# Designing a nanobody against a response regulator receiver domain

A glutamate sits one place from the end of the target chain, offering a binder both its negative charge and its backbone. The target is a response regulator receiver domain protein from Microvirga lotononidis, and the binder is a nanobody. All structures and binding effects described here are computed predictions, not measurements.

Target sequence: MGSSLPCNVLIVEDEVMISMLIHDMLHEQGCGIVGPVTSLDQALLLATQSAIDVALLDINVGGSSIYPVADMLRSRNIPFVFYSGHDSNILPSRFQDTLMLRKPFSRQDLVAKLDEALGVER

Starting nanobody: QVQLVQSGGGLVQAGGSLRLSCAASVRNVRIFRRGWYRQAPGKQRELVADISGNGNANYADSGKGRFTISRDNAKNTVYLQMNRLKPEDTAVYYCHALSLDKDLPDAWGQGTQVTVSS

Backbone model:
């Protein structure tokens, strides 16, 4: 008897329609969902305390910078993907090589990017 | 399909070392984590260690500090290095692969006996 931890995905997204779509896409894949959360403070709380395997972070959550959340996840060795319509070259240098998912994206794009972040074998 | 083929194992004196290997053949499956479980006679199978494709490892308390899990992605192989072995480590060791595909069962290797003599 071993235990398998479910794959838990943190979602940080302030637009309800978008977060519901992401939630539905990930639920269809069998993922556990942490959040979704819409504010930096809530995101930091979950990033600090929760069991998370990978995170999907909207760069512009309510006009606030997501980077403190990304820094927390990095300190915990939790991989993450940014998503935005912005180019990666507007990111702080410490995040220039971070995986990016561009809006708009398909379910296939989302799953592929999260799999890349997780190091999934195929 | 995932097929896991184990190698290594055997008889070793207490304080000795062994390295277990688990090569994978992966086809149309999304593998999240690879790992090692063990089962001693009369006991439940228990996790020893697991590792993600990115190299993030977790260890059970029983082997922490003595066991190291690692991976060679080019060979699709996961290793368990076991040092300072104790008679309590005697068990059948099974490699394991956890799929993210919700309808597929986990994959298991055939098992290998590790016996640590006092």
């Amino acid at each position: 008897m071993g235990s398998s931890l479910p794959c838990n995905v943190l979602i940080v997204e302030d637009e309800v329609m978008i977060s519901m779509l992401i939630h539905d896409m990930l639920h269809e894949q069998g993922c556990g969902i942490v959040g979704p959360v819409t504010s930096l403070d809530q995101a930091l709380l979950l990033a600090t305390q929760s069991a998370i395997d990978v995170a999907l972070l909207d760069i512009n959550v309510g006009g606030s910078s997501i980077y403190p959340v990304a820094d927390m996840l990095r300190s915990r060795n939790i991989p993450f993907v940014f998503y935005s319509g912005h180019d990666s070259n507007i990111l702080p240098s410490r995040f220039q090589d971070t995986l990016m998912l561009r809006k708009p994206f398909s379910r296939q794009d989302l799953v592929a990017k999260l799999d890349e972040a997780l190091g999934v074998e195929r | 399909q995932v097929q896991l083929v184990q190698s290594g194992g055997g008889l070793v004196q207490a304080g000795g070392s062994l390295r277990l290997s688990c090569a994978a053949s992966v086809r149309n499956v999304r593998i999240f984590r690879r790992g090692w479980y063990r089962q001693a006679p009369g006991k439940q199978r228990e996790l020893v260690a697991d590792i993600s494709g990115n190299g993030n490892a977790n260890y059970a308390d029983s082997g922490k500090g003595r066991f190291t899990i690692s991976r060679d992605n080019a060979k699709n192989t996961v290793y368990l290095q076991m040092n300072r072995l104790k008679p309590e480590d005697t068990a059948v060791y099974y490699c394991h692969a956890l799929s993210l595909d919700k309808d597929l069962p986990d994959a298991w290797g055939q098992g290998t006996q590790v016996t640590v003599s006092s």

Numbering runs sequentially along each chain, with no antibody scheme, and every edit is to the nanobody. The glutamate is target Glu121. At the start it forms salt bridges with the nanobody's Arg34 and Arg71 and pairs backbones with its Ile31. Nearby, nanobody Phe32 rests on target Cys7, Asp53 and Leu118. Each design is compared with the working design, the best so far.

## Val26Asp

Q: What does Val26Asp do in CDR1?

A: It ranks far lower. Valine lies against target Arg122, and although aspartate might seem a natural partner for arginine, no reliable binding pose emerges.

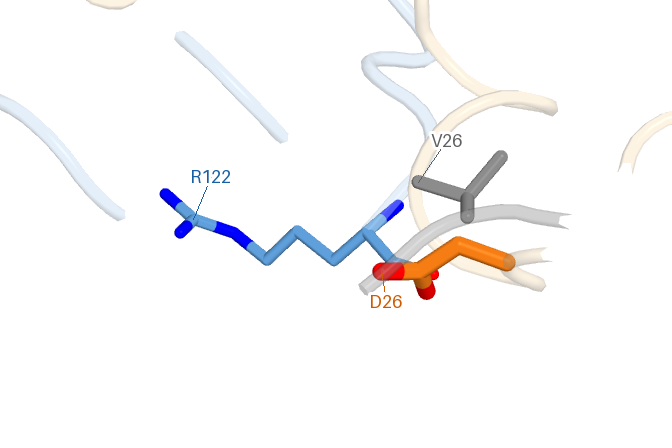
Val26Asp overlaid on the earlier pose near Arg122, with the old side chain gray, the new one orange and target residues blue. Only one of the repeated predictions is pictured each time, with dashes for its possible hydrogen bonds; the text counts only contacts that most of the models share.

## Gly53Phe+Leu98Asn

Q: How does Gly53Phe+Leu98Asn fare?

A: Predicted affinity is much lower, and the complex cannot be placed with confidence. Gly53 in CDR2 grazes target Leu118 and Gly119, while Leu98 in CDR3 has no lasting contact. A ring may not fit where glycine sits, but either edit could be responsible.

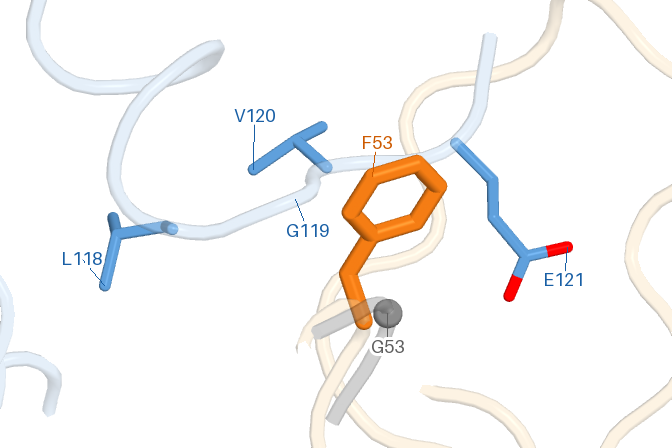
Gly53Phe overlaid on the earlier pose, beside target Leu118, Gly119, Val120 and Glu121.

## Val29Ala+Leu104Asn

Q: What follows from Val29Ala+Leu104Asn?

A: This design ranks higher and becomes the working design. Position 29 in CDR1 only brushes target Glu121 and Arg122 with either side chain, and position 104 in CDR3 holds no steady contact before or after. The contacts do not explain the gain.

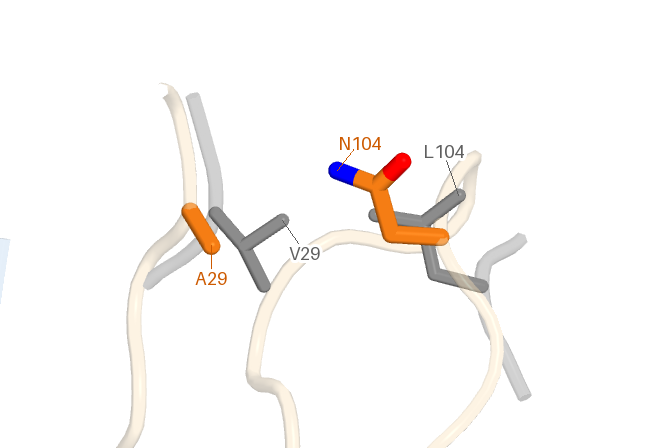
Val29Ala+Leu104Asn, with no target residue near enough to draw.

## Arg34Glu

Q: What is the effect of Arg34Glu in CDR1?

A: It is predicted to be strongly deleterious. Arginine forms a salt bridge with target Glu121, whereas the glutamate variant has no dependable pose. Repulsion between the acids is a likely cause.

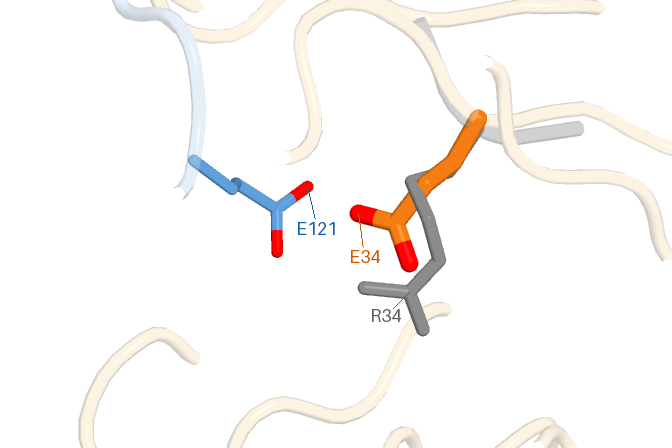
Arg34Glu overlaid on the earlier pose, beside target Glu121.

## Arg30Leu+Arg34Lys

Q: Where does Arg30Leu+Arg34Lys rank?

A: Far lower, with no convincing pose. In CDR1, leucine cannot replace Arg30's salt bridge to target Asp115, while lysine keeps the charge that Arg34 presents to target Glu121. This pairing cannot tell us whether lysine alone would serve.

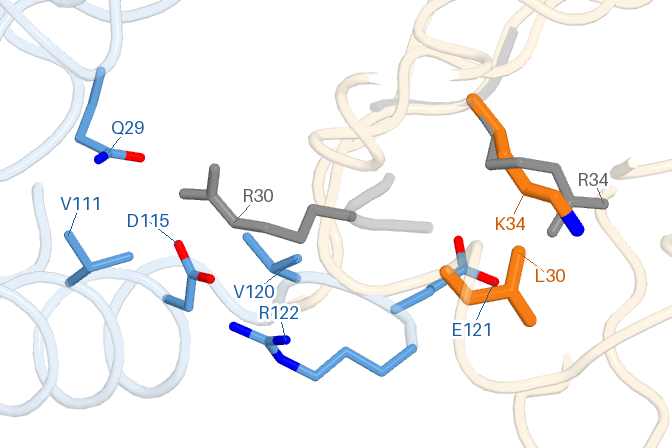
Arg30Leu+Arg34Lys overlaid on the earlier pose, with target Gln29, Asp115, Glu121 and Arg122.

## Leu98Arg

Q: How does Leu98Arg in CDR3 compare?

A: It outperforms the working design by a wide margin in silico and takes its place. Leucine rests on target Pro6; arginine forms a salt bridge with target Asp53, probably supplying a charge partner that this acid lacked.

The interface also adjusts elsewhere. Nanobody Phe32 reaches target Val120, and CDR2 settles on target Gly119, through a backbone hydrogen bond from Gly53 and packing by Asn54. Nanobody Arg30 leaves target Val120 and moves away from the like charge of target Arg122.

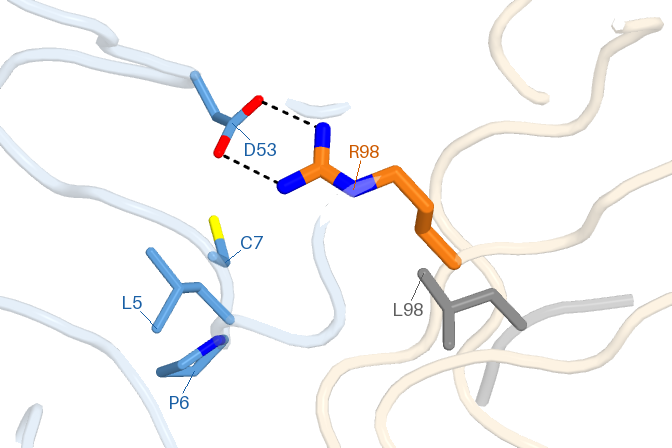
Leu98Arg with target Leu5, Pro6, Cys7 and Asp53.

## Ser52Thr+Lys102Arg

Q: What comes of Ser52Thr+Lys102Arg?

A: Predicted affinity is lower. In CDR3, arginine lies against target Gly30 just as lysine does. In CDR2, threonine loses serine's light touch on target Leu118 and Gly119, and the neighbouring Gly119 contacts disappear. That suggests a disturbed CDR2, though neither edit is isolated.

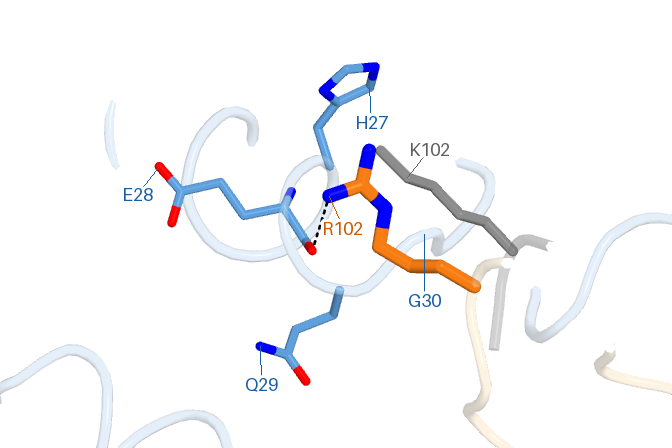
Lys102Arg near target His27, Glu28, Gln29 and Gly30.

## Asn28Tyr+Ser52Val

Q: How does Asn28Tyr+Ser52Val perform?

A: It underperforms heavily in silico. Tyrosine in CDR1 merely skims target Arg122, as asparagine does. Valine makes no steady contact, and CDR2 again lets go of target Gly119. Branching at position 52 may be awkward, but the tyrosine could share the blame.

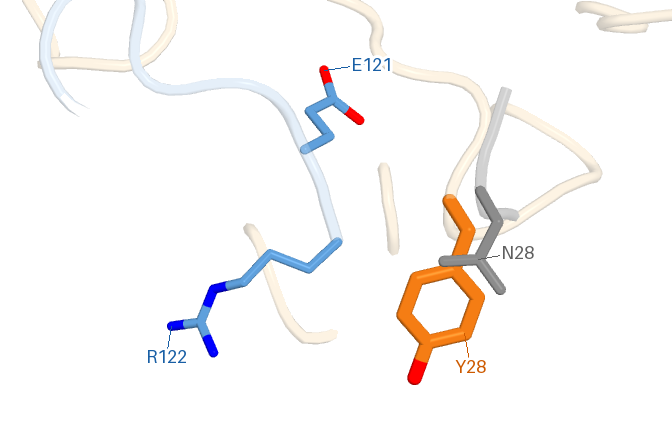
Asn28Tyr near target Glu121 and Arg122.

## Ser52Thr+Arg98Glu

Q: What happens with Ser52Thr+Arg98Glu?

A: The design ranks much lower. Glutamate rests on target Pro6, the salt bridge to target Asp53 is gone, and the pose shifts. Threonine only grazes target Leu118. Since Ser52Thr also appears in a milder loss, the charge reversal is the likelier main cause.

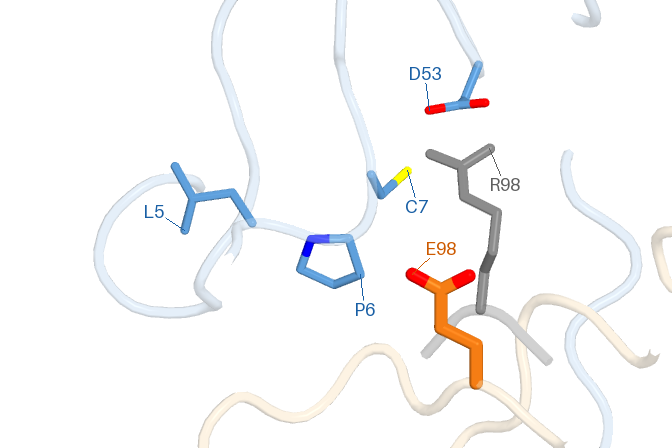
Arg98Glu with target Leu5, Pro6, Cys7 and Asp53.

## Phe32Arg

Q: What does Phe32Arg do in CDR1?

A: Predicted affinity is far lower, and no trustworthy pose remains. The ring covers target Cys7, Asp53, Leu118 and Val120. Despite the aspartate, this patch is mostly nonpolar and probably a poor place to bury a charge.

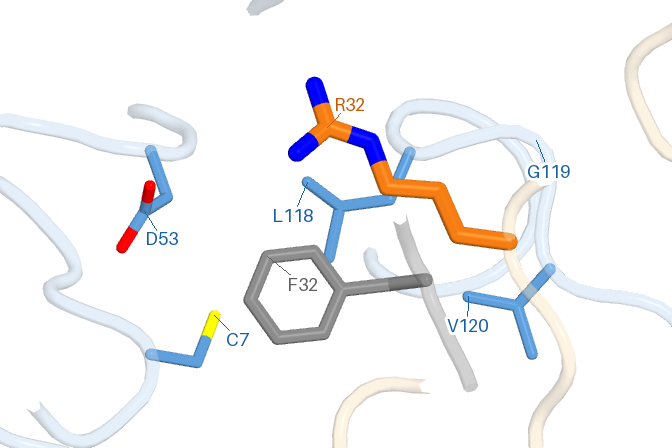
Phe32Arg overlaid on the earlier pose, among target Cys7, Asp53, Leu118 and Val120.

## Leu100Tyr

Q: Where does Leu100Tyr in CDR3 rank?

A: It ranks lower. Leucine sits on target Cys7 and Leu118. Tyrosine keeps these, extends to target Gln29, Cys31 and Val120, and hydrogen-bonds to target Asp115 and the Val111 backbone. However, nanobody Phe32 loses target Val120, so the larger ring may crowd its neighbour. More contacts need not mean a better design.

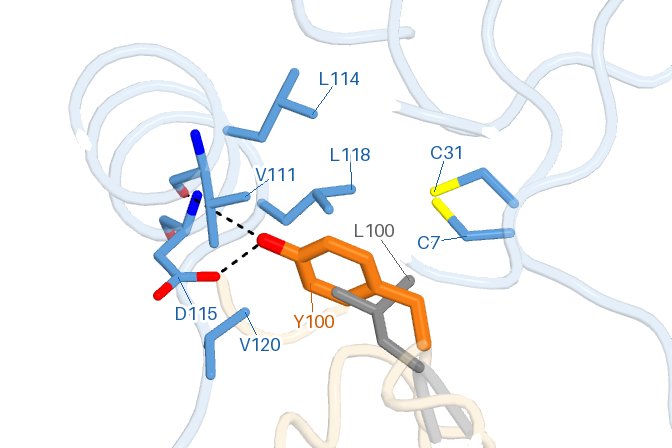
Leu100Tyr among target Cys7, Cys31, Val111, Asp115, Leu118 and Val120.

## Arg30Leu

Q: What does Arg30Leu do by itself?

A: It is predicted to be highly deleterious. Arginine hydrogen-bonds to target Gln29 and forms a salt bridge with target Asp115; leucine only leans on target Arg122. This spot appears to need a long, charged hydrogen-bond donor.

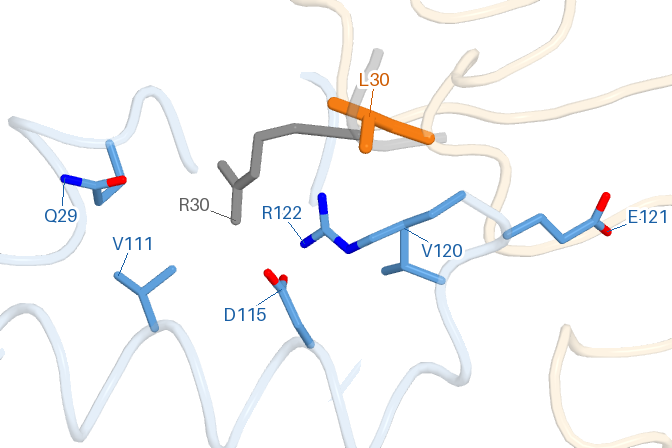
Arg30Leu with target Gln29, Asp115, Val120 and Arg122.

## Asn28Asp+Arg34Ser

Q: How does Asn28Asp+Arg34Ser compare?

A: It falls far below the working design in the ranking. Aspartate loses a faint contact with target Arg122, and serine loses the salt bridge to target Glu121. The pose moves, and nanobody Ile31 also releases Glu121. Losing Arg34 plausibly matters more, though the edits come together.

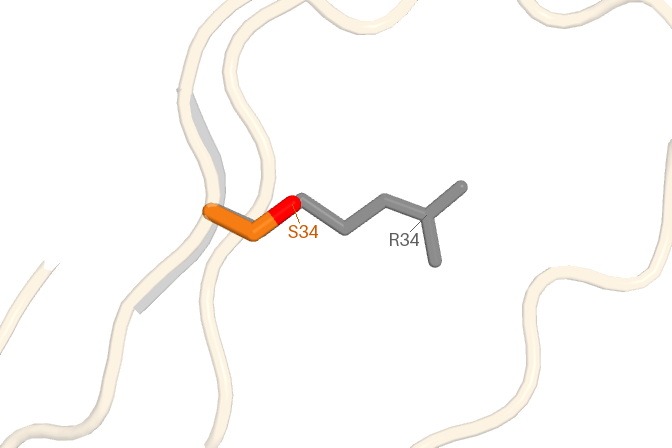
The Arg34Ser position, with the old binder overlaid on the new pose and no target residue near enough to draw.

## Ser52Leu

Q: What is the result of Ser52Leu?

A: It underperforms in silico. Leucine trades serine's slight contact with target Leu118 and Gly119 for an equally slight one with target Asn77. CDR2 loses its hold on Gly119, apparently without enough in return.

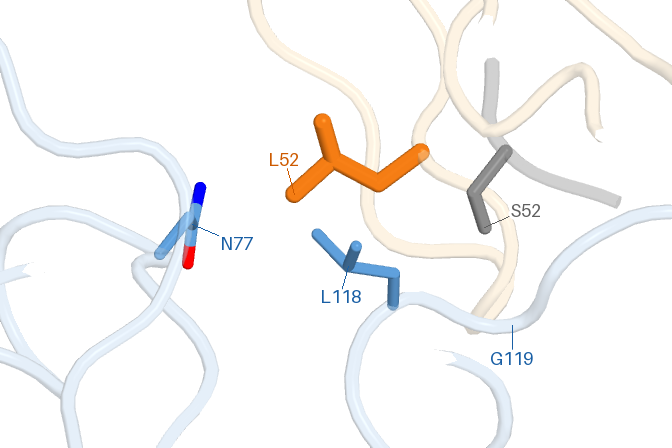
Ser52Leu near target Asn77, Leu118 and Gly119.

## Ser52Tyr

Q: What is the result of Ser52Tyr?

A: It is predicted to be neutral, and the working design keeps serine. Unlike serine, tyrosine packs against target Asp53, Pro79 and Leu118 and hydrogen-bonds to the Asp53 backbone. Nanobody Gly53 switches its backbone bond from target Gly119 to Leu118. These gains seem to offset the losses, so size alone does not decide this position.

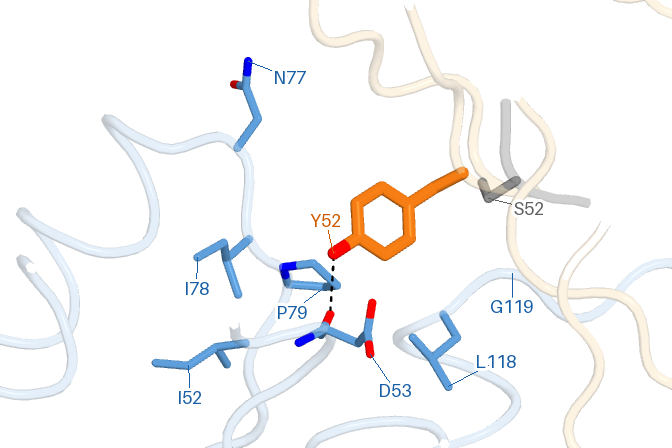
Ser52Tyr among target Asp53, Asn77, Pro79, Leu118 and Gly119.

## Phe32Val+Leu100Tyr

Q: How does Phe32Val+Leu100Tyr fare?

A: Predicted affinity is much lower. Valine keeps only target Cys7 from phenylalanine's patch. Tyrosine touches target Cys7, Cys31 and Val120, but lacks leucine's contact with Leu118. The loss exceeds that of Leu100Tyr alone, which suggests that position 32 needs a broad side chain as well as a nonpolar one.

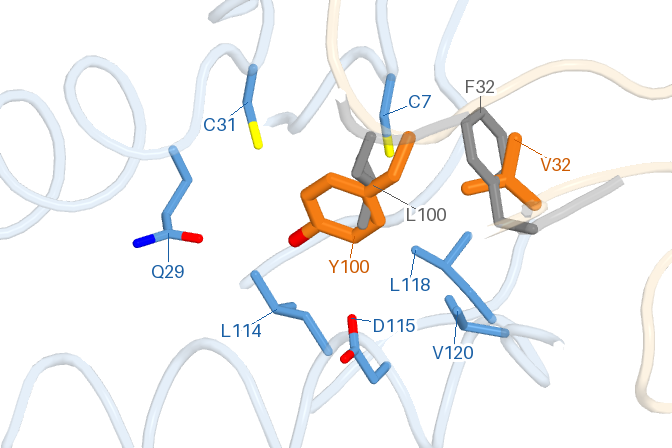
Phe32Val+Leu100Tyr with target Cys7, Cys31, Leu118 and Val120.

## Ile31Leu

Q: What does Ile31Leu do in CDR1?

A: It ranks far lower. Isoleucine lies against target Glu121 and pairs backbones with it, whereas leucine only brushes target Gly119 to Glu121 in a shifted pose. Isoleucine's branch close to the backbone may favor the extended shape this pairing needs.

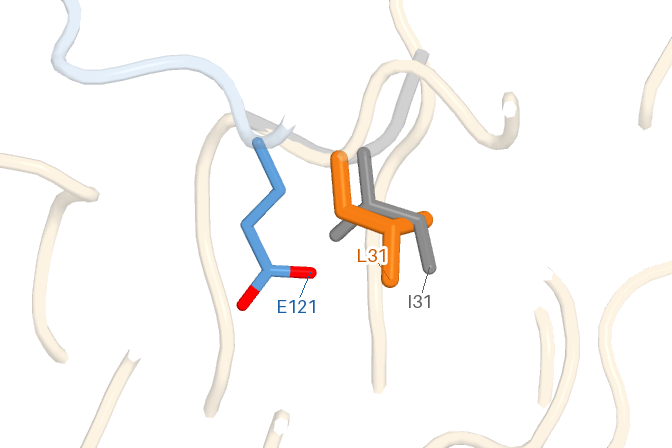
Ile31Leu beside target Glu121.

## The final design

The best design carries Val29Ala+Leu98Arg+Leu104Asn. It ranks far higher than the start, and its interface is predicted with confidence.

Final nanobody: QVQLVQSGGGLVQAGGSLRLSCAASVRNARIFRRGWYRQAPGKQRELVADISGNGNANYADSGKGRFTISRDNAKNTVYLQMNRLKPEDTAVYYCHARSLDKDNPDAWGQGTQVTVSS

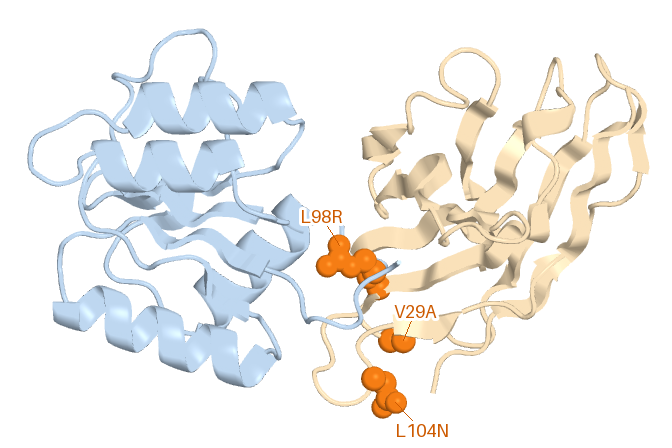
The final complex, with the target pale blue, the nanobody pale orange and side chains that differ from the start as orange spheres.

## What this target wants

The predictions favor positive charge opposite the target's acids: nanobody Arg30 at Asp115, Arg98 at Asp53, and Arg34 with framework Arg71 at Glu121. They favor broad Phe32 and compact Leu100 on the nonpolar patch around target Cys7 and Leu118. They also favor backbone pairing, from nanobody Ile31 to target Glu121 and from nanobody Gly53 to target Gly119, with serine or tyrosine at nanobody position 52.

In the nanobody, the predictions argue against acids at 26, 34 or 98, leucine at 30, 31 or 52, arginine or valine at 32, and tyrosine at 100. Here, extra contacts are worth judging by what they displace.